# Side chains at the interface of a minibinder and an archaeal tRNA methyltransferase

The target was an archaeal tRNA (guanine(10)-N(2))-dimethyltransferase, possibly a single domain of it.

Target sequence: MKNKTRKLLLAAGENIELAKKEVRAVAEDSSEGEMLILKNRLIISGSKISYPERLGLVHEISKQVEKIDEPENCGAEYTIDGRYAVEARILEGDRDPKKVETGIGEALSNRKNSVDLDNPDTLIKAYVLEDEIILGRLEQEIDRGKFNQRKNQNRPFSSPVSLDPKLARTLVNLSGVKPGERLLDPFCGTGGILIEAGLCGVGVVGTDIDQEMVKGCRENLEQYGIINHDIRQESAEKAPEAFDKEFDAIVTDLPYGRSSKKTKDIVEKFMNSIEAYDCRKVIMWNKDTLDGRNPDFSIDVHSSLTRYIYIID

Starting minibinder, 67 residues: MSIDEIIEFLKYIMREIDKQYYVVQQAIEYTKPGSPAYKYYERLADELKRLFKRAKRLLERYKRRRR

Computed backbone of the complex, before any changes:
């Protein structure tokens, strides 16, 4: 009796623990108490993943179908009808992926199936670890090339300082917002976070004190087909009232300004202004303490540049 | 219906339209460009966009009357 409901998610990039947190934020039945399991960069979930296409730090999602120790042992509990292909991903060890693919393909072969590398009905993903191979049937590939297409330099209105789209998407997902809910970014700039939220079906509201940023943000949102937006010129501490407190999460990247005194005052006013709101806040900043809090994650961009993520309920 | 009730209804309608718009945008992404289904989804997305904008204009009108 095998657990056919387990999902296998292949983490993308170097921030594997952050990828795990992103997956947890969108998992449907997190109240069941089953922990997400990490094996190298493979995230194993007992819960269904809501909207898997919106994940920023995941390459693909498969349904677990078998665990084996050697390729030739495949097929004891799993069979395929129709056209199939096998793709191996070596996560640990030095196995030859071609030999693994061939061995699994031969073990799964029967009268009712055939290998078709170009047009398979079923794509089997073999995740190769040191002492086991975990097999999944591919359910969803995430087109991560689209994040590059949305980088700042590809927008109608661009700014020299921009948040990477994959990280912006991750912050949105960490907030737990669902399609049809609303997300506030009170330091919205050119709209990096709002773009990624809008592409997930979330209504977006935002403010910036610079009217040129407000106009540019609106233009960017319209280019990506995001219709449910309201962007205003306003200070961050007044943003919640400007939108009648009608939002389900706050997600923002705090200013990093050259004047640390002026920036500190702006951040303090903002943090005070949101104190009364129950919604989840996902805040990124370049400082390792925020309003007396320690960060939930740190991300090293390079040896001299660290970003910190704060998740506040 | 009171003005407050009309405002809440319009907010509800706008939320539902936006959800359907998202579903339709996903369908467009997984449909072969130029196919009959693709053209249907594109037309539906345009209709949902128009409906959303009309509902938003009404909402702003009623919000002004409430003041």
């Amino acid at each position: 009796m095998k657990n056919k409901t387990r999902k296998l998610l292949l983490a993308a990039g170097e921030n594997i623990e952050l990828a795990k947190k992103e997956v947890r934020a969108v998992a449907e039945d997190s109240s069941e108490g089953e922990m997400l399991i990490l094996k190298n960069r493979l995230i194993i979930s007992g819960s269904k993943i809501s909207y898997p296409e919106r994940l920023g730090l995941v390459h693909e999602i498969s349904k677990q179908v078998e665990k084996i120790d050697e390729p030739e042992n495949c097929g004891a509990e799993y069979t395929i009808d129709g056209r199939y292909a096998v793709e191996a991903r070596i996560l640990e060890g030095d196995r030859d992926p071609k030999k693994v693919e061939t061995g699994i393909g031969e073990a799964l072969s029967n009268r009712k199936n055939s290998v078709d590398l170009d047009n398979p009905d079923t794509l089997i993903k073999a995740y190769v670890l040191e002492d086991e191979i975990i097999l999944g049937r591919l359910e969803q590939e995430i087109d991560r090339g689209k994040f590059n297409q949305r980088k700042n330099q590809n927008r109608p209105f661009s700014s020299p300082v921009s948040l990477d789209p994959k990280l912006a998407r991750t912050l949105v997902n960490l907030s737990g917002v669902k399609p049809g809910e609303r997300l506030l970014d009170p330091f919205c700039g050119t709209g990096g976070i709002l773009i990624e939220a809008g592409l997930c079906g979330v209504g977006v509201v935002g403010t910036d004190i610079d009217q040129e940023m407000v106009k540019g943000c609106r233009e960017n949102l319209e280019q990506y087909g995001i219709i449910n937006h309201d962007i205003r010129q306003e200070s961050a501490e007044k943003a919640p009232e400007a939108f009648d407190k009608e939002f389900d999460a706050i997600v923002t990247d705090l200013p990093y300004g050259r004047s640390s005194k002026k920036t500190k005052d702006i951040v303090e006013k903002f943090m005070n202004s949101i104190e009364a709101y129950d919604c989840r806040k996902v805040i990124m900043w370049n400082k390792d303490t925020l309003d007396g809090r320690n960060p939930d994650f740190s991300i090293d961009v390079h040896s001299s540049l660290t970003r910190y993520i704060y998740i506040i309920d | 219906m009171s003005i407050d009730e009309i405002i809440e209804f319009l907010k509800y309608i706008m939320r539902e339209i936006d959800k359907q718009y998202y579903v339709v945008q996903q369908a467009i992404e997984y449909t072969k460009p130029g196919s009959p289904a693709y053209k249907y989804y594109e037309r539906l997305a345009d209709e949902l966009k128009r409906l959303f904008k009309r509902a938003k204009r009404l909402l702003e009108r009623y919000k002004r009357r409430r003041r």

Every structure and effect described here came from a computer prediction, and none was measured.

## The charged edges

The E29Q substitution was predicted to be neutral for binding. In the binder's first helix, E29 had formed a salt bridge with the target's K146. Glutamine, similar in size but uncharged, only grazed that lysine, so the bridge seemed to be dispensable. The starting sequence remained the working design, the best so far and the one on which the next variant was built.

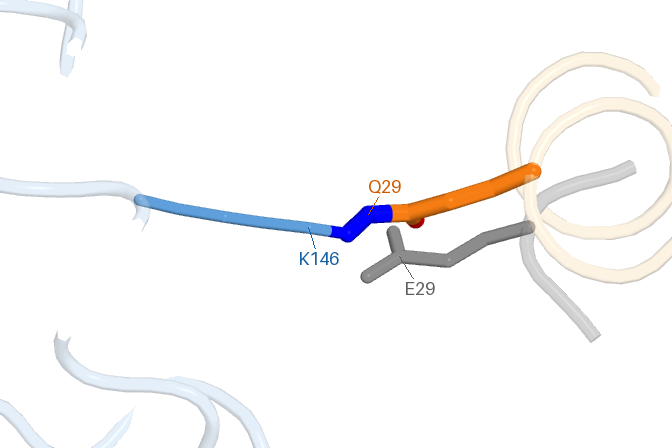
E29Q beside the target's K146, with the old side chain in gray, the new one in orange and target residues in blue. Only one of the repeated predictions is pictured each time, with dashes for its possible hydrogen bonds; the text counts only contacts that most of the models share.

K11E appeared detrimental to predicted binding. K11, earlier in the same helix, had rested against the target's E246 and formed a salt bridge with it. With glutamate there, the binder could no longer be placed reliably on the target. A likely reason was that an attraction had become a repulsion between two acids. The working design kept K11.

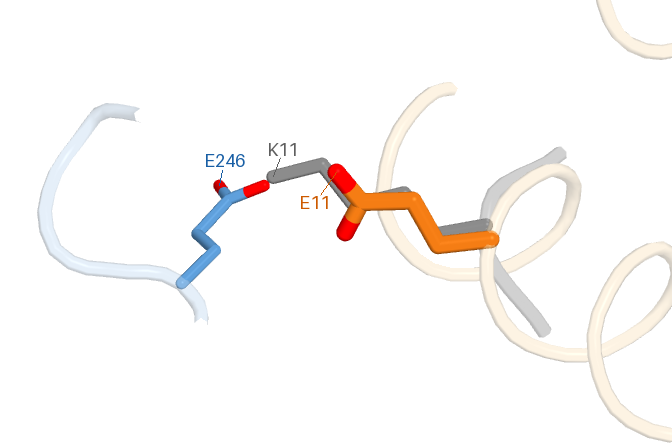
K11E and the target's E246.

Carrying K63R, the binder was expected to bind like the working design. Near the end of the second helix, K63 had made a salt bridge with the target's D244. Arginine preserved the positive charge but only brushed D244, and elsewhere the binder's Y22 lost touch with the target's P179. Neither loss seemed to matter much, and the substitution was not kept.

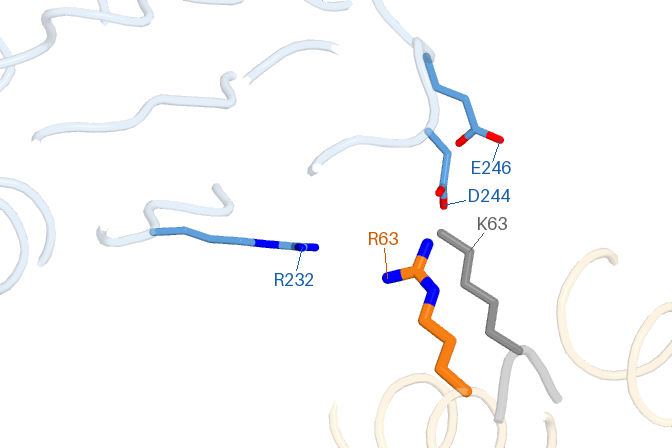
K63R with the target's R232, D244 and E246.

## The middle of the first helix and the target's I227 and N228

When K11E and Y21F were made together, predicted recognition of the target deteriorated. The binder's Y21 had lain against the target's I227 and hydrogen bonded to the backbone of G225, using a hydroxyl that phenylalanine lacks. This variant had no reliable placement, so its new contacts could not be read. K11E alone had already had that effect, which left the influence of Y21F unknown. The pair was dropped.

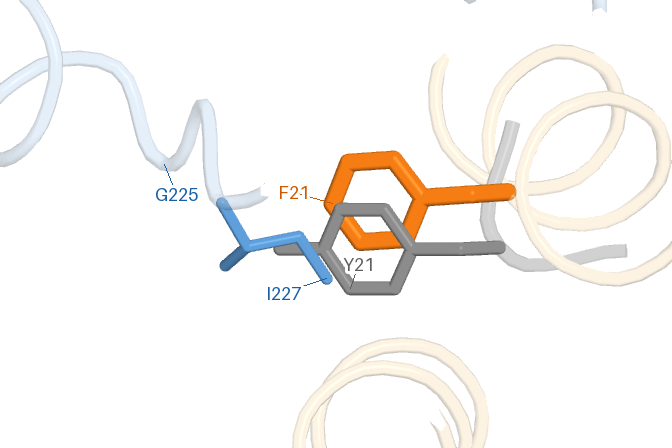
Y21F near the target's G225 and I227.

The combination of D18L and Y21F helped predicted binding by a large margin. The binder's D18 had touched and hydrogen bonded to the target's N228. Leucine gave up that bond but spread across a wider patch of the target, reaching G180, G201, V202, I227 and N228. At binder position 21, phenylalanine stayed against I227 and lost the bond to G225.

Burying a charged aspartate is costly because it must shed tightly held water, so a neutral residue may have suited this patch better. Neither substitution was tried alone, however, and the credit belonged to the pair. This variant became the working design.

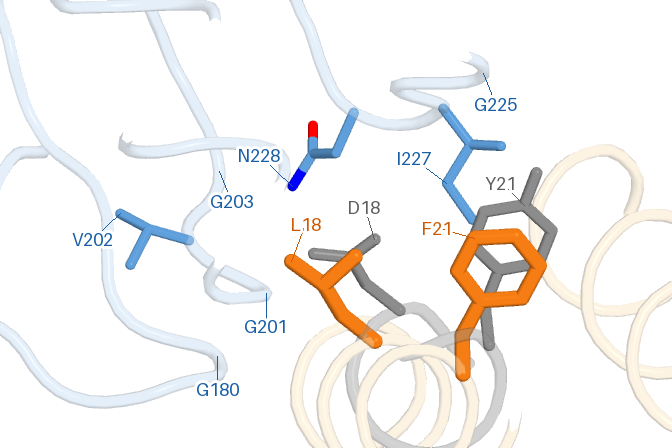
D18L and Y21F among the target's G180, G201, V202, G225, I227 and N228.

F21H appeared beneficial to binding in the prediction. Histidine leaned on the target's I227 just as phenylalanine had, so the contacts did not explain the gain. Tyrosine, phenylalanine and histidine had all offered a flat ring to that isoleucine, and histidine was the smallest of them. H21 was carried forward.

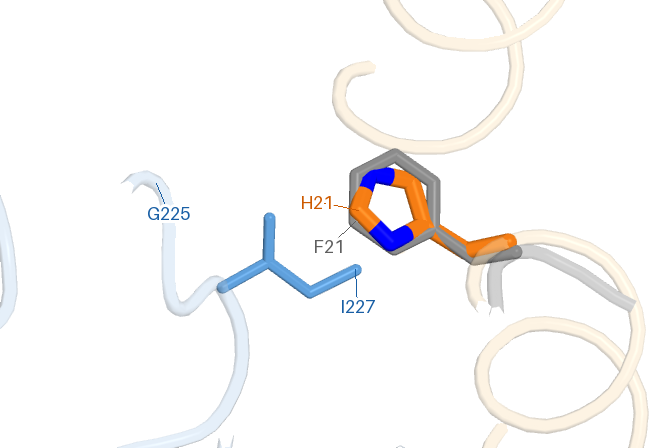
F21H beside the target's G225 and I227.

With L18T, the binder was predicted to bind better than the working design. In that design, L18 had touched the target's G180, I227 and N228. Threonine drew back to N228 and restored a hydrogen bond with it. Elsewhere, the binder's K19 gained contact with the target's G180, while its K63 lost a salt bridge it had been making with the target's E246.

One reading fitted all three residues seen at position 18. Aspartate offered a hydrogen bond but brought a charge, leucine offered neither, and threonine offered the bond without the charge. Touching more of the target was not in itself an advantage. T18 joined H21 in the working design.

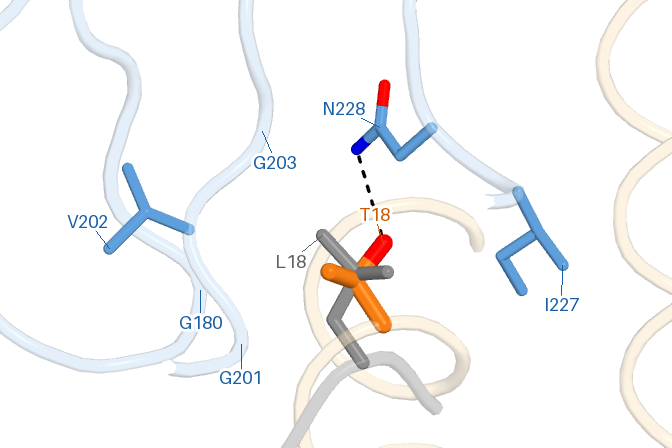
L18T with the target's G180, G201, V202, G203, I227 and N228.

## Around the target's P179 and G180

Once K19F and Y22H were introduced, modelled recognition of the target worsened. The binder's K19 had lain along the target's P179 and G180, whereas phenylalanine reached only P179. The binder's Y22 had been broadly engaged, nestling against Y51, P179, L199, C200 and G201 and hydrogen bonding to E53.

The shorter histidine stayed against C200 and G201 and bonded to the backbone of L199 and G201, but no longer reached Y51, P179 or E53. The binder's Q26 picked up a hydrogen bond to E53 instead. The new bonds may have been poor compensation for the tyrosine's reach, though K19F could also have caused the decline. Neither substitution was kept.

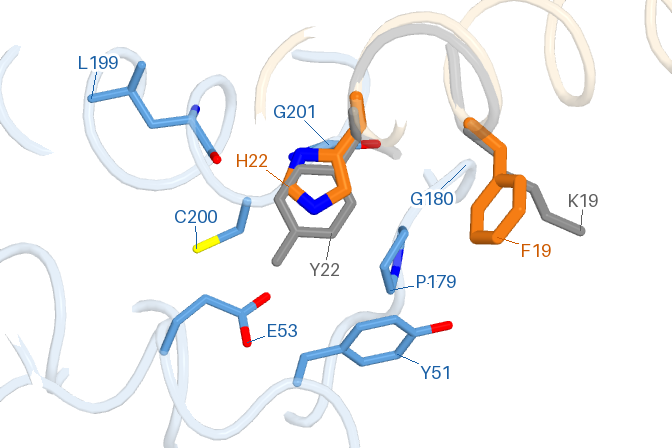
K19F and Y22H with the target's Y51, E53, P179, G180, L199, C200 and G201.

The M14V and K19H pair was computed to be neutral for binding. At binder position 14, methionine and valine both just skimmed the target's N228. Histidine at 19 kept the contact with P179, lost G180 and added a hydrogen bond to the target's Y51.

In the second helix, the binder's K56 lost its hydrogen bond to the backbone of the target's H229 and came near the like-charged R182, while K63 regained its bridge to E246. These gains and losses may have cancelled, or each may have been minor. The working design stayed as it was.

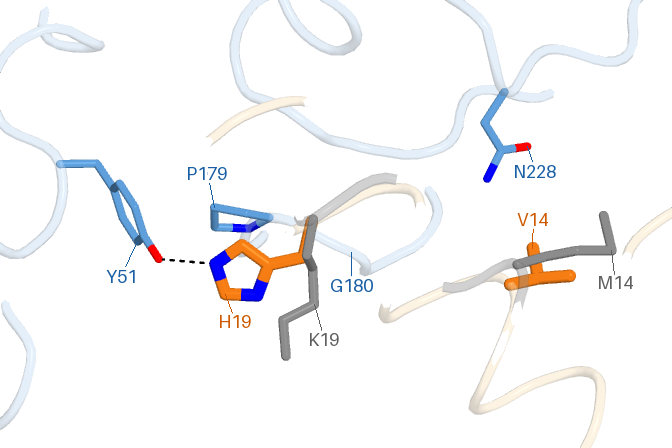
M14V and K19H near the target's Y51, P179, G180 and N228.

R15K together with Q26G appeared inconsequential for predicted binding. The binder's R15 had hydrogen bonded to the backbone of the target's G180 and formed a salt bridge with D248. Lysine, lacking arginine's broad array of hydrogen bond donors, simply rested against G180. The binder's Q26 had touched the target's E53, and glycine made no lasting contact. The interface seemed able to spare these interactions, but the pair offered no gain and was set aside.

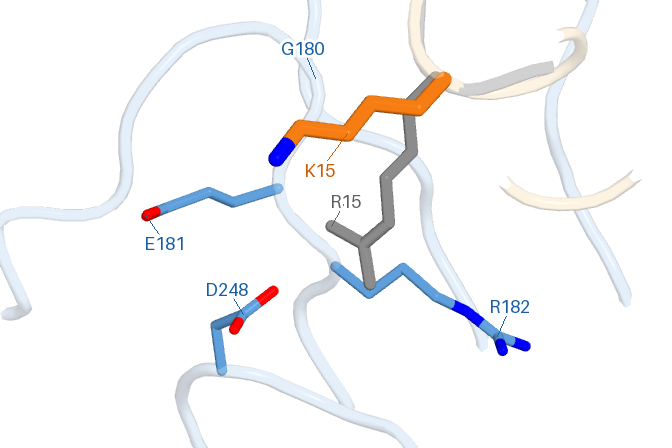
R15K beside the target's G180, E181, R182 and D248.

## Along the two helices

Carrying R65L, the binder was expected to bind about as well as the working design. Position 65 lay at the tail of the second helix, where neither arginine nor leucine held a contact with the target. That probably explained why trading a charge for a hydrophobic group mattered so little. R65 stayed.

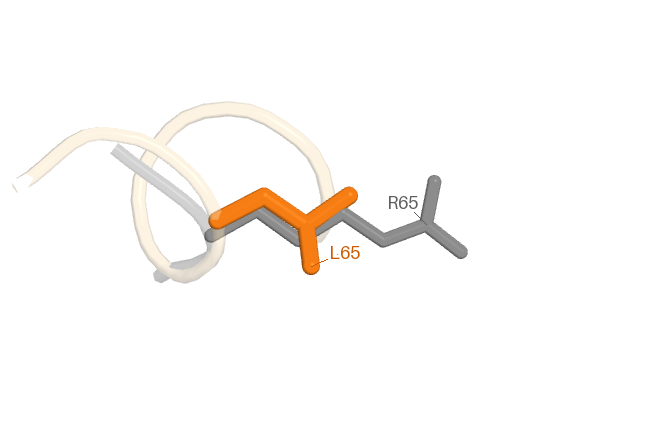
R65L, with no target residue close enough to be drawn.

When A27G was made, predicted recognition of the target continued essentially unaltered. Neither residue at this position in the first helix engaged the target. Glycine generally makes a helix less stable than alanine does, but no such cost showed in the predicted binding. The working design kept A27.

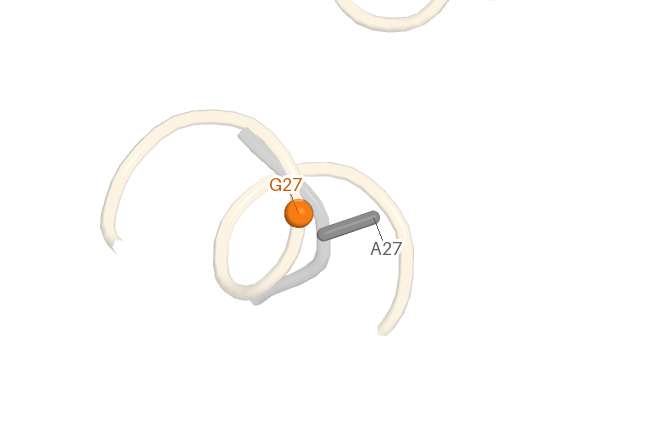
A27G, with no target residue near enough to show.

The K49W substitution hurt predicted binding. From the second helix, K49 had lain against the target's I227, which the binder's H21 and F52 also touched. Tryptophan met I227 too but found no new partner, and the binder's K19 lost contact with the target's G180. A bulky, rigid ring may have fitted this shared space less well than a slender, flexible lysine, although the contacts did not settle the cause. K49 was retained.

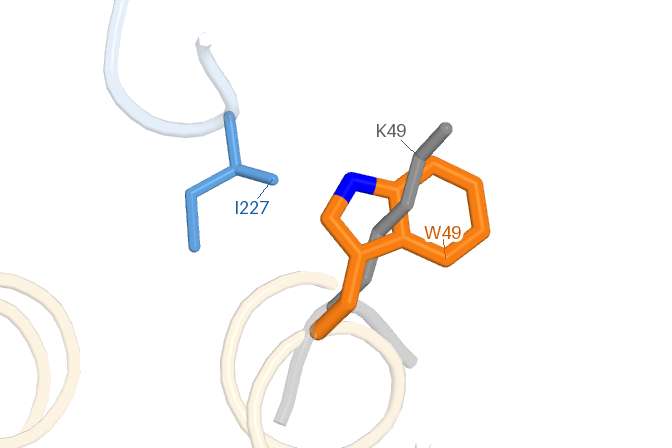
K49W against the target's I227.

L44R appeared to have little consequence for modelled binding. Neither leucine nor arginine at this second-helix position was in sustained contact with the target, so the added charge had no evident partner there. The substitution was not adopted.

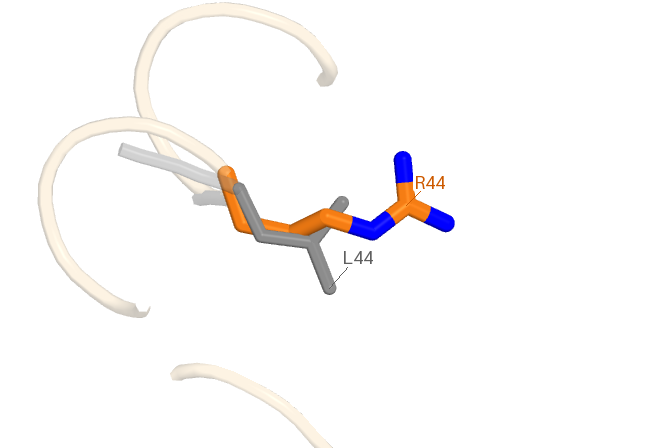
L44R, with no target residue close enough to appear.

With E47A, the binder was again predicted to bind like the working design. E47, also in the second helix, had no persistent contact with the target, and alanine added none. Removing a negative charge here seemed not to affect the interface, and E47 remained.

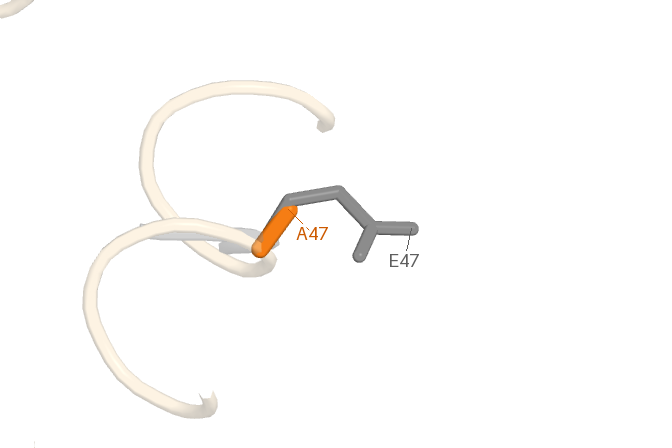
E47A, with no target residue near enough to be drawn.

## The first helix opposite the target's D248 and K146

When R15K was made on its own, expected recognition of the target held steady. As before, the binder lost its hydrogen bond to the backbone of the target's G180 and its salt bridge to D248, leaving lysine resting on G180. Isolating the substitution suggested that those bonds added little, and that the earlier pairing with Q26G had not concealed opposing effects. R15 stayed in the working design.

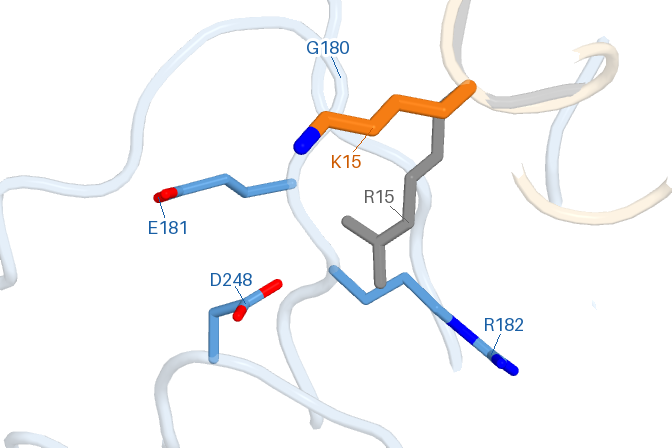
R15K alone, with the target's G180, E181, R182 and D248.

Combining R15K with E29K was predicted to be neutral for binding. K15 again lay against the target's G180 without arginine's bonds. In the working design, E29 had bridged to the target's K146 while also sitting near the like-charged D143. Lysine had neither interaction and only glanced against K146.

With both an acid and a base nearby, position 29 may have had little net charge preference. That would also fit the earlier result with glutamine, and it contrasted with the costly charge reversal at position 11. The pair was not carried forward.

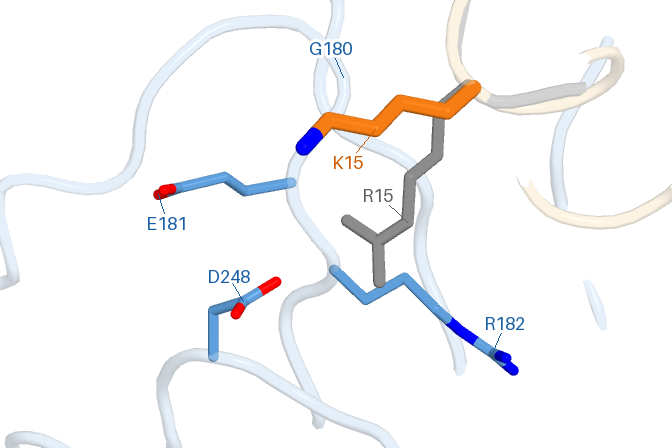
R15K, from the variant that also carried E29K, beside the target's G180, E181, R182 and D248.

## The interface as a whole

The best design overall differed from the start by D18T and Y21H, reached by way of leucine and phenylalanine. Its interface was modelled with confidence, and it was predicted to bind far better than the starting binder.

Final sequence: MSIDEIIEFLKYIMREITKQHYVVQQAIEYTKPGSPAYKYYERLADELKRLFKRAKRLLERYKRRRR

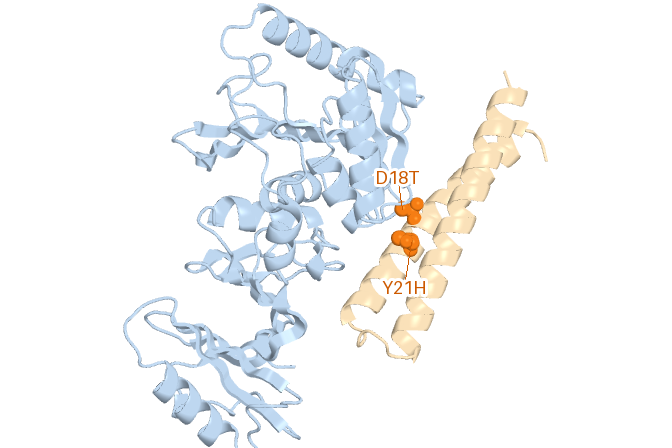
The whole final complex, with the target in pale blue, the binder in pale orange and the side chains that differ from the start as orange spheres.

The predictions favored a small, uncharged hydrogen bonding residue at binder position 18, with threonine facing the target's N228. At position 21 they favored histidine against I227. They also supported keeping lysine at 11 opposite E246, a flexible lysine at 49 beside I227 and, less certainly, a full-length tyrosine at 22, reaching from the L199 to G201 stretch across to P179 and E53. The binder's Y30, F52 and K56 completed the modelled interface, meeting the target's Q140, the I227 and N228 pair, and the H229 backbone respectively, but were never varied.

The substitutions to avoid, on these predictions, were an acid at 11, tryptophan at 49, and phenylalanine at 19 combined with histidine at 22. The salt bridges from positions 15, 29 and 63 looked optional, and positions 27, 44, 47 and 65 tolerated the substitutions tried. The predicted gains all came from the side chains facing the target's I227 and N228.